# Redesigning a minibinder for tRNA-specific adenosine deaminase

The target is tRNA-specific adenosine deaminase from Alphaproteobacteria.

Target sequence: MTIEHEIFMALALAEARAAAAQGNTPVGSVIVRDGAVIGIGRNRVNSQCDPTAHAEVDAIRDACRKAGVSDLAGAVCYTTMEPCPMCCWAIEAAGCAGLVMGARHGDFSGSGVRDYKNYSVEAMIASTGASYTVVTGVEHETCRRERQAWLDANK

Starting binder sequence: MREELEEALEITKRVVDPISLEALKEAYKVVKKRFGGLSKEIAERIDSEFDELIKEVEERRAKQ

This is the structural model for those sequences.
């Protein structure tokens, strides 16, 4: 696991904790291109009353607004939680070159987190023919614990 | 290993301006966990480098 991935995931974790402090699910994301953070995002579903306000979408919007573009070619999305199907496609639609993630949906089976039967990021990428890279398990236990602590406190 | 430490410090310095104090503290935890056990000298250097970065972020916030 590269130190670069670990550092950028740590930045995403800070966003996840900020989301929890605002009453949202603790998921955070950062968009990185050419070694620089160009966008940040966190789950805002509860605070914005918007079911699409996921961390990954929030970060993509932030990066695009700051740069005045709609295409993030060469960028990598770091996110603390495996993207849902909506966000998995949002990353593709943004033209990102890669995804780095921490925890997975399967880490929380039976605890009220959506448990998809036939979905994984890899399965969706394979079915669409997308070629962007996926790195998993970066800061996995820390990301898992952050989400689990929030689930325990909000059951 | 020492090249990886230099890379980690360089990455952190490059992003310190746009990141929050909370994000910087999370980066510290990662760097300290990975390299802080290699020697006392390295652990002290990590603490010193991050203390300087924390001061920089705090000074920026005080001007806002």
């Amino acid at each position: 696991m590269t130190i670069e991935h670990e550092i950028f995931m740590a930045l995403a974790l800070a966003e996840a904790r900020a989301a929890a402090a605002q009453g949202n699910t603790p998921v955070g994301s950062v968009i990185v291109r050419d070694g620089a953070v160009i966008g940040i995002g966190r789950n805002r579903v509860n605070s914005q009353c918007d079911p699409t306000a996921h961390a990954e979408v929030d970060a993509i919007r932030d990066a695009c607004r700051k740069a005045g573009v709609s295409d993030l070619a060469g960028a990598v999305c770091y996110t603390t939680m495996e993207p849902c199907p909506m966000c998995c496609w949002a990353i593709e639609a943004a033209g990102c070159a890669g995804l780095v993630m921490g925890a997975r949906h399967g880490d929380f089976s039976g605890s009220g987190v959506r448990d998809y039967k036939n979905y994984s990021v890899e399965a969706m990428i394979a079915s669409t023919g997308a070629s962007y890279t996926v790195v998993t398990g970066v800061e996995h236990e820390t990301c898992r614990r952050e989400r689990q602590a929030w689930l325990d406190a909000n059951k | 290993m020492r090249e990886e430490l230099e890379e980690a410090l360089e990455i952190t310095k490059r992003v310190v301006d746009p990141i929050s104090l909370e994000a910087l503290k999370e980066a510290y935890k990662v760097v300290k966990k990975r390299f802080g056990g290699l020697s006392k000298e390295i652990a002290e250097r990590i603490d010193s480098e991050f203390d300087e970065l924390i001061k920089e972020v705090e000074e920026r916030r005080a001007k806002q």

All structures and binding changes described here are computational predictions, not experimental observations.

## Round 1: Ile11→Thr

In the Ile11→Thr variant, the binder's predicted hold on the target is weaker than that of the starting design, our first template. Ile11, in the binder's first helix, rests against target Glu4, Ile7 and Phe8. Threonine keeps these neighbours and hydrogen-bonds to that glutamate, which also gains a salt bridge with binder Arg14. Binder Arg34, however, loses its hydrogen bond to the backbone of target Met1. The new polar contacts may not repay the loss of hydrophobic bulk, and the template stands.

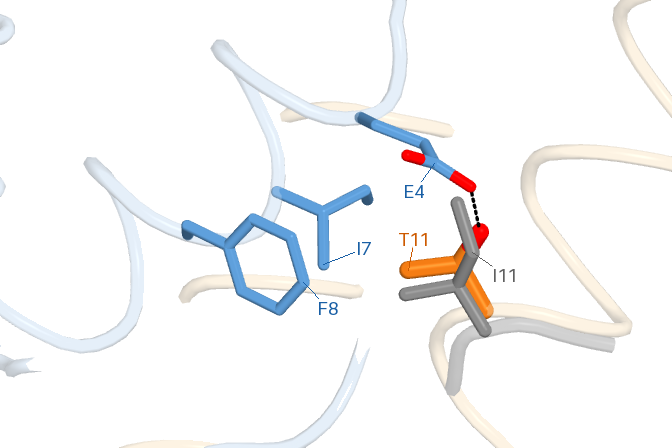
Ile11→Thr, with the old side chain in gray, the new one in orange, and target Glu4, Ile7 and Phe8 in blue. Throughout, dashed lines are the polar contacts of just the one model drawn; the text goes by what most predictions agree on, which may be fewer bonds.

## Round 2: Glu4→Ile and Ala23→Gln

The combined Glu4→Ile and Ala23→Gln change badly hurts predicted binding. Binder Glu4 only grazes target Ile3, whereas isoleucine settles against it. In the second helix, Gln23 keeps alanine's contact with target Leu11, hydrogen-bonds to its backbone and reaches target Ala14. These gains do not explain the drop. Burying a polar amide among hydrophobic residues may be costly, but either replacement could be responsible, and neither is kept.

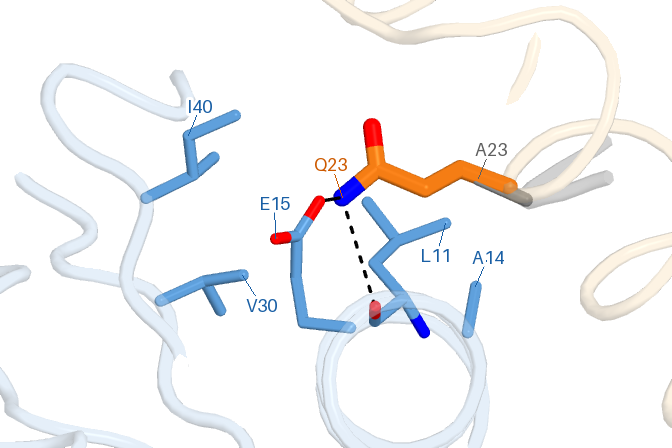
Ala23→Gln beside target Leu11, Ala14, Glu15, Val30 and Ile40.

## Round 3: Glu4→Tyr

Consider Glu4→Tyr. Relative to the template, the binder's computed affinity is sharply lowered. Like the glutamate, the tyrosine only brushes target Ile3, so its ring finds little to cover. Elsewhere, binder Arg14 no longer lies against target Gly35, and the hydrogen bond to target Met1 is lost. Such small shifts do not readily account for so large a setback. The binder keeps Glu4.

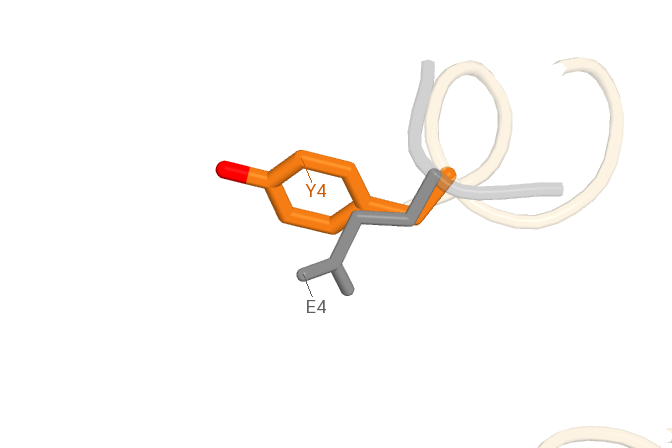
Glu4→Tyr, with no target residue near enough to be drawn.

## Round 4: Glu26→Met and Ala27→Leu

Bearing Glu26→Met and Ala27→Leu, the binder is predicted to bind less strongly. Both sit in its second helix. Leu27 presses on target Ile7 and Leu11, which alanine hardly reaches. Met26 lies along target Ala10, Leu13 and Arg17, but gives up glutamate's salt bridge to Arg17 and its contact with target Ala14. Losing the charge pair may outweigh the added packing, although the two effects are not separated. The template is unchanged.

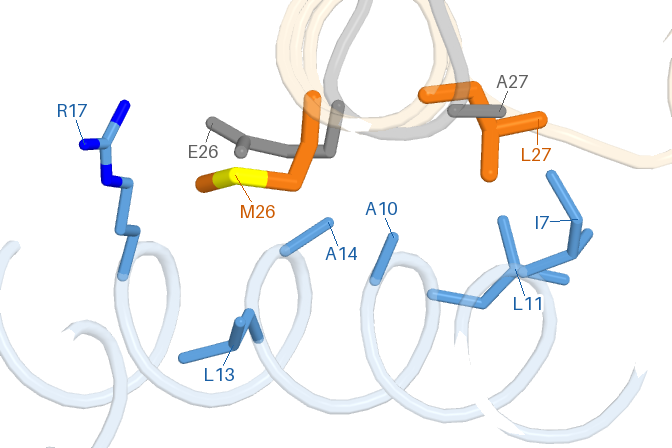
Glu26→Met and Ala27→Leu with target Ile7, Ala10, Leu11, Leu13, Ala14 and Arg17.

## Round 5: Val31→Ile and Glu41→Asp

As far as modelled binding goes, Val31→Ile with Glu41→Asp is detrimental. Binder position 31, in the second helix, touches target Ile7 with either side chain, while position 41, in the third, has no lasting target contact. Binder Arg34 loses its contacts with target Met1 and Ile3. The extra methyl group might nudge the second helix, but the cause is uncertain, and both replacements are dropped.

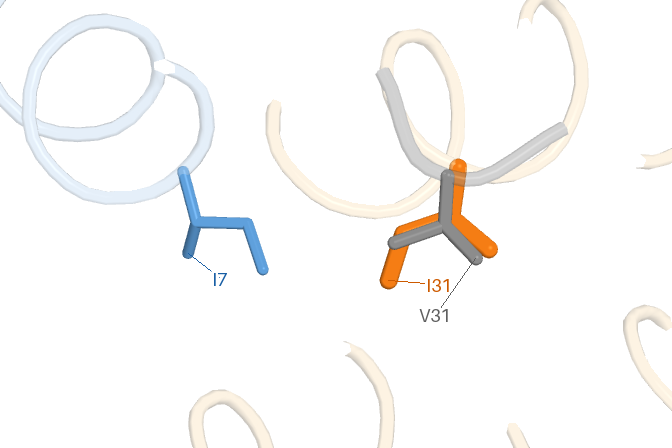
Val31→Ile next to target Ile7.

## Round 6: Lys33→Arg

If the binder takes on Lys33→Arg, its engagement with the target is expected to be enhanced. Lys33, late in the second helix, has no stable partner, whereas arginine forms a salt bridge with target Glu139. Its longer reach and broad guanidinium group probably suit this loop carboxylate. The hydrogen bond to target Met1 disappears here too, so its loss alone is a poor explanation for the earlier setbacks. This variant becomes the template.

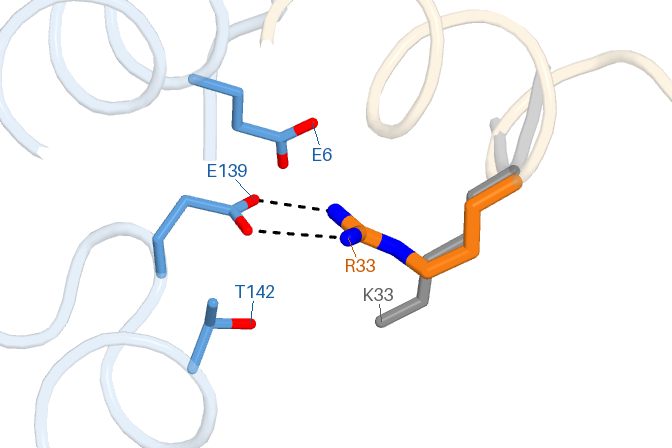
Lys33→Arg with target Glu6, Glu139 and Thr142.

## Round 7: Ile11→Thr

With Ile11→Thr on the new template, the binder's predicted hold is much weaker. As before, threonine stays against target Glu4, Ile7 and Phe8, and the glutamate gains a hydrogen bond from it and a salt bridge from binder Arg14. Isoleucine again seems the better match for the two hydrophobic neighbours, though the contacts do not show why the penalty is now larger. Ile11 stays.

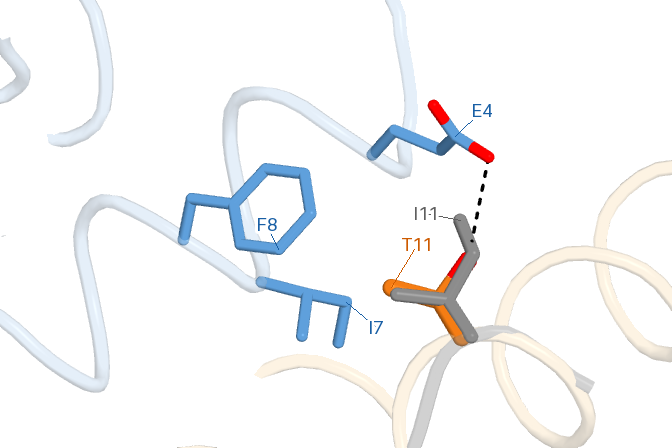
Ile11→Thr among target Glu4, Ile7 and Phe8.

## Round 8: Arg14→His and Arg34→Thr

Changing Arg14→His and Arg34→Thr together greatly hurts computed binding. Arg14, in the first helix, hydrogen-bonds to the backbone of target Gly35, while the shorter histidine finds no steady partner. Thr34, in the second helix, still touches target Ile3 but cannot reproduce arginine's salt bridge to target Glu6. Two polar anchors vanish at once, and either or both may explain the drop. The template retains its arginines.

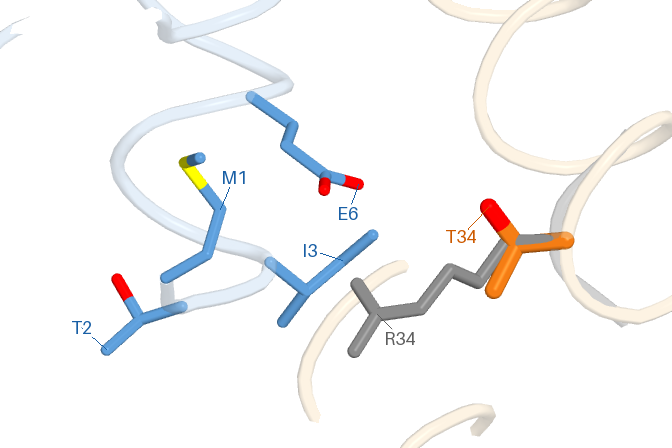
Arg34→Thr with target Met1, Thr2, Ile3 and Glu6.

## Round 9: Arg14→Lys and Glu58→Arg

Consider Arg14→Lys with Glu58→Arg. Predicted affinity is lowered relative to the template. Lysine preserves the positive charge yet loses touch with target Gly35, suggesting that charge alone does not secure this loop. Binder position 58, in the third helix, makes no sustained target contact before or after, though an indirect effect remains possible. Neither replacement goes forward.

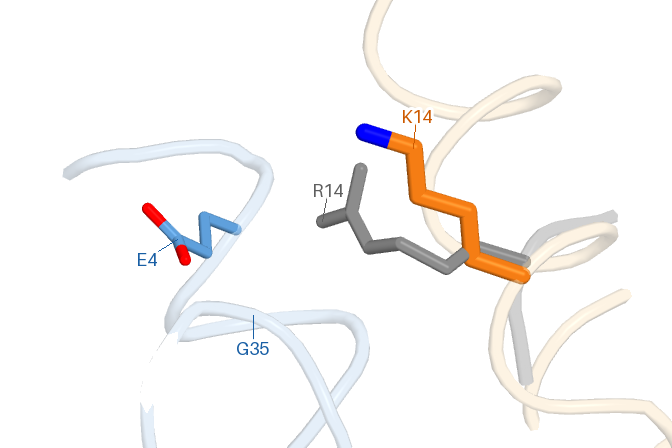
Arg14→Lys near target Glu4 and Gly35.

## Round 10: Ile11→Leu

Bearing Ile11→Leu, the binder is modelled to bind less strongly. Leucine meets the same target residues as isoleucine: Glu4, Ile7 and Phe8. Around it, binder Glu7 parts from target Ile3, and target Leu11 trades its contact with binder Ala23 for one with Val15. Since the two side chains are isomers, shape appears to matter here as well as hydrophobicity. The template keeps isoleucine.

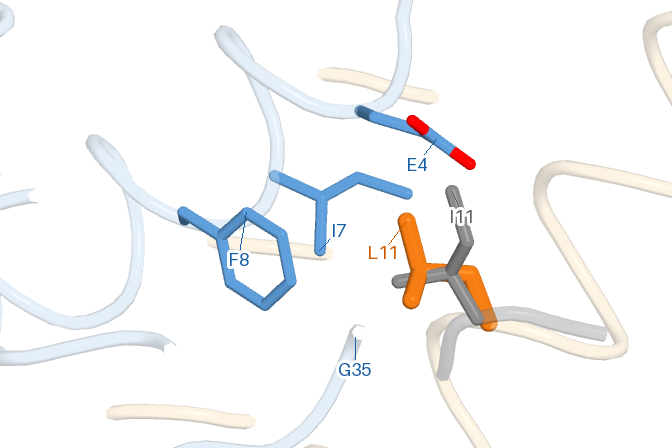
Ile11→Leu with target Glu4, Ile7, Phe8 and Gly35.

## Round 11: Ala8→Tyr

For predicted binding, Ala8→Tyr is highly detrimental. Ala8, in the first helix, sits directly against target Ile3. With tyrosine, the binder cannot be placed reliably on the target, so there are no new contacts to interpret. A plausible reading is that a space suited to a methyl group cannot hold an aromatic ring. Alanine is retained.

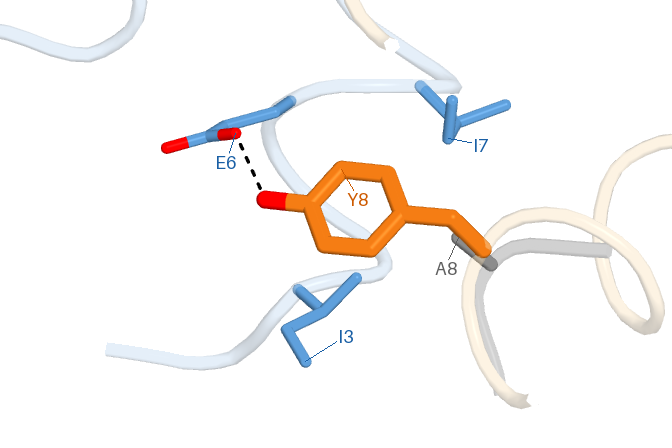
Ala8→Tyr with target Ile3, Glu6 and Ile7.

## Round 12: Pro18→Val and Ala23→Met

If the binder takes on Pro18→Val and Ala23→Met, its engagement is predicted to be greatly enhanced. Where Ala23 meets only target Leu11, methionine also reaches Ala14 on the same target helix and Ile40 on a strand. Val18, in a binder loop, just skims target Val37 and Ile40, whereas proline has no steady contact.

A flexible, nonpolar side chain plausibly suits the surface between helix and strand better than the similarly sized but polar glutamine of round 2. Still, removing proline could also relax the loop, so the credit belongs to the pair. Both enter the template.

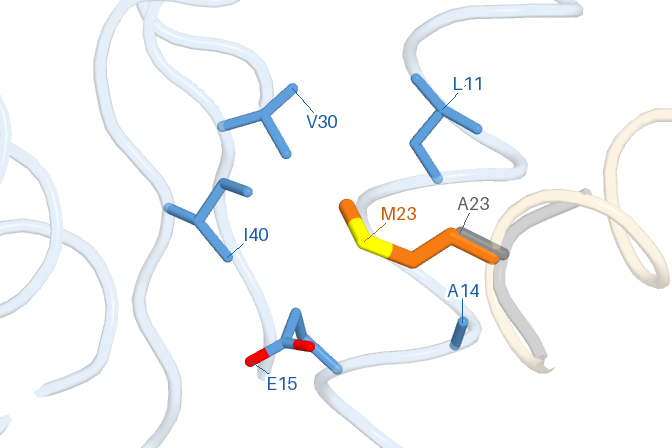
Ala23→Met beside target Leu11, Ala14, Glu15, Val30 and Ile40.

## Round 13: Arg14→Lys and Asp51→Lys

In the variant with Arg14→Lys and Asp51→Lys, the computed hold on the target is essentially unchanged. This time Lys14 stays against target Gly35, and the backbone hydrogen bond moves to target Asp34. Binder position 51, in the third helix, remains out of steady contact. Together with round 9, this suggests that lysine can serve when it still reaches the loop. With no clear gain, the template stands.

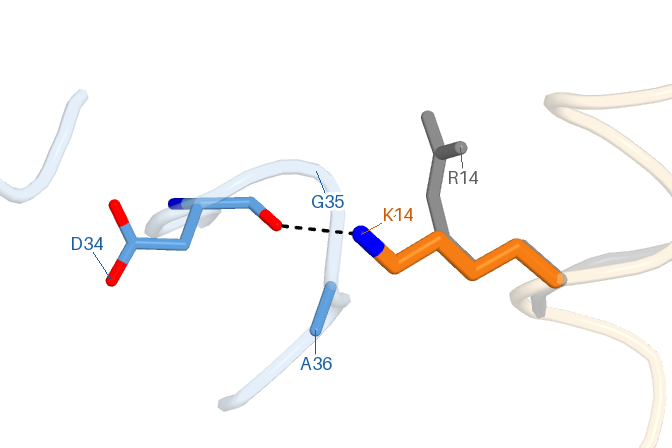
Arg14→Lys near target Asp34, Gly35 and Ala36.

## Round 14: Ile11→Thr and Ile54→Phe

The change to Ile11→Thr and Ile54→Phe is roughly neutral for predicted binding. Thr11 keeps isoleucine's neighbours and again hydrogen-bonds to target Glu4, while third-helix position 54 stays off the interface. The earlier penalty for threonine thus seems to depend on context: the packing around binder Met23 may cushion it, or Phe54 may compensate indirectly. The pair is not adopted.

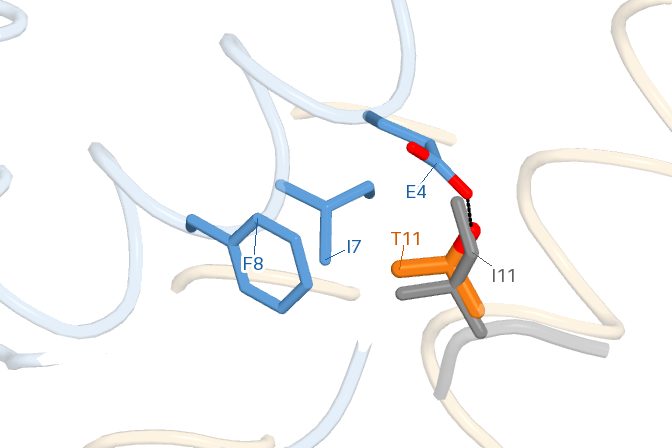
Ile11→Thr facing target Glu4, Ile7 and Phe8.

## Round 15: Ile11→Thr and Thr12→Val

Consider Ile11→Thr with Thr12→Val. Modelled affinity is neither clearly raised nor lowered. Thr11 touches the same target residues as isoleucine, now without a hydrogen bond. Next to it, Val12 leans on target Ile7, which Thr12 scarcely reaches. This may restore some hydrophobic contact, or this template may simply tolerate Thr11 better. It remains as it is.

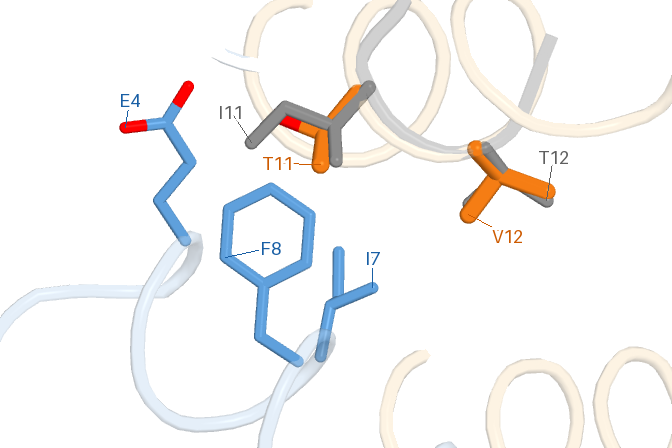
Ile11→Thr and Thr12→Val with target Glu4, Ile7 and Phe8.

## Round 16: Glu58→Arg

Bearing Glu58→Arg, the binder is expected to bind with about the same strength. Neither side chain engages the target from the third helix, which probably explains why reversing the charge matters little. This points to Arg14→Lys as the likelier cause of the loss in round 9, although the template differs. The replacement is not kept.

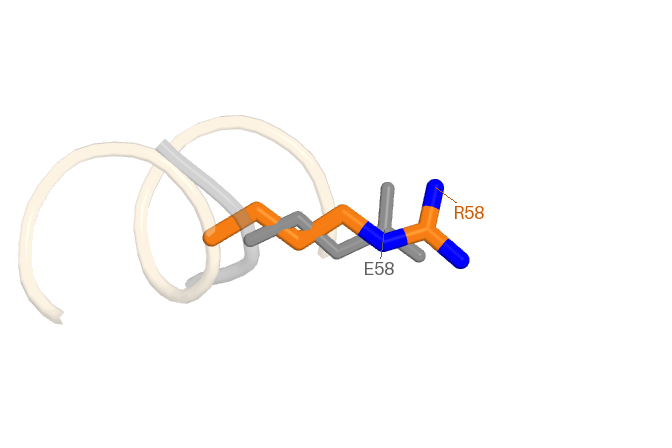
Glu58→Arg, with no target residue close enough to appear.

## What this target wants from a binder

The best design carries Pro18→Val, Ala23→Met and Lys33→Arg. It is predicted to bind far better than the start, with a confidently modelled interface.

Final sequence: MREELEEALEITKRVVDVISLEMLKEAYKVVKRRFGGLSKEIAERIDSEFDELIKEVEERRAKQ

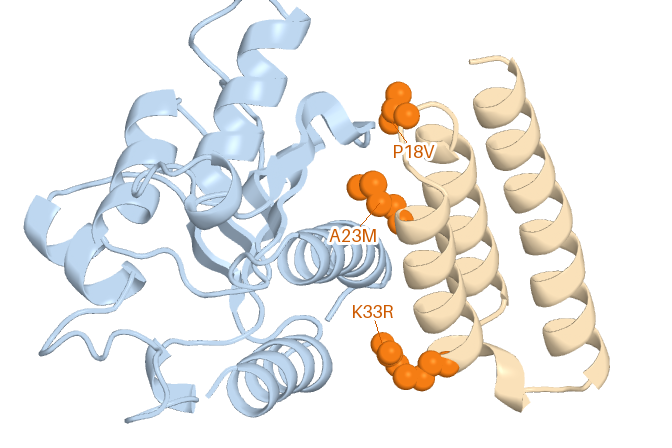
The final complex, with the target in pale blue, the binder in pale orange and the side chains of Val18, Met23 and Arg33 as orange spheres.

The predictions favor hydrophobic cover for the target helix bearing Ile3, Ile7, Phe8, Leu11 and Ala14. The binder supplies it with a small Ala8 and a branched Ile11, supported by Ile19, Ala27, Val30 and Phe35. A long, nonpolar Met23, introduced together with Val18, extends that cover to target Ile40.

Around this core, they favor charged side chains that reach a partner: binder Glu26 for target Arg17, Arg33 for target Glu139, Arg34 for target Glu6, and Arg14 for the target backbone at Gly35. Of these, only Arg33 is tested in isolation.

They disfavor tyrosine at binder positions 4 and 8, leucine at 11, and combinations that remove the polar anchors. Threonine at 11 and lysine at 14 are at best tolerated, and no variant with a third-helix replacement improves predicted binding. An added hydrogen bond is not enough in itself, especially when it brings a polar group onto the hydrophobic face.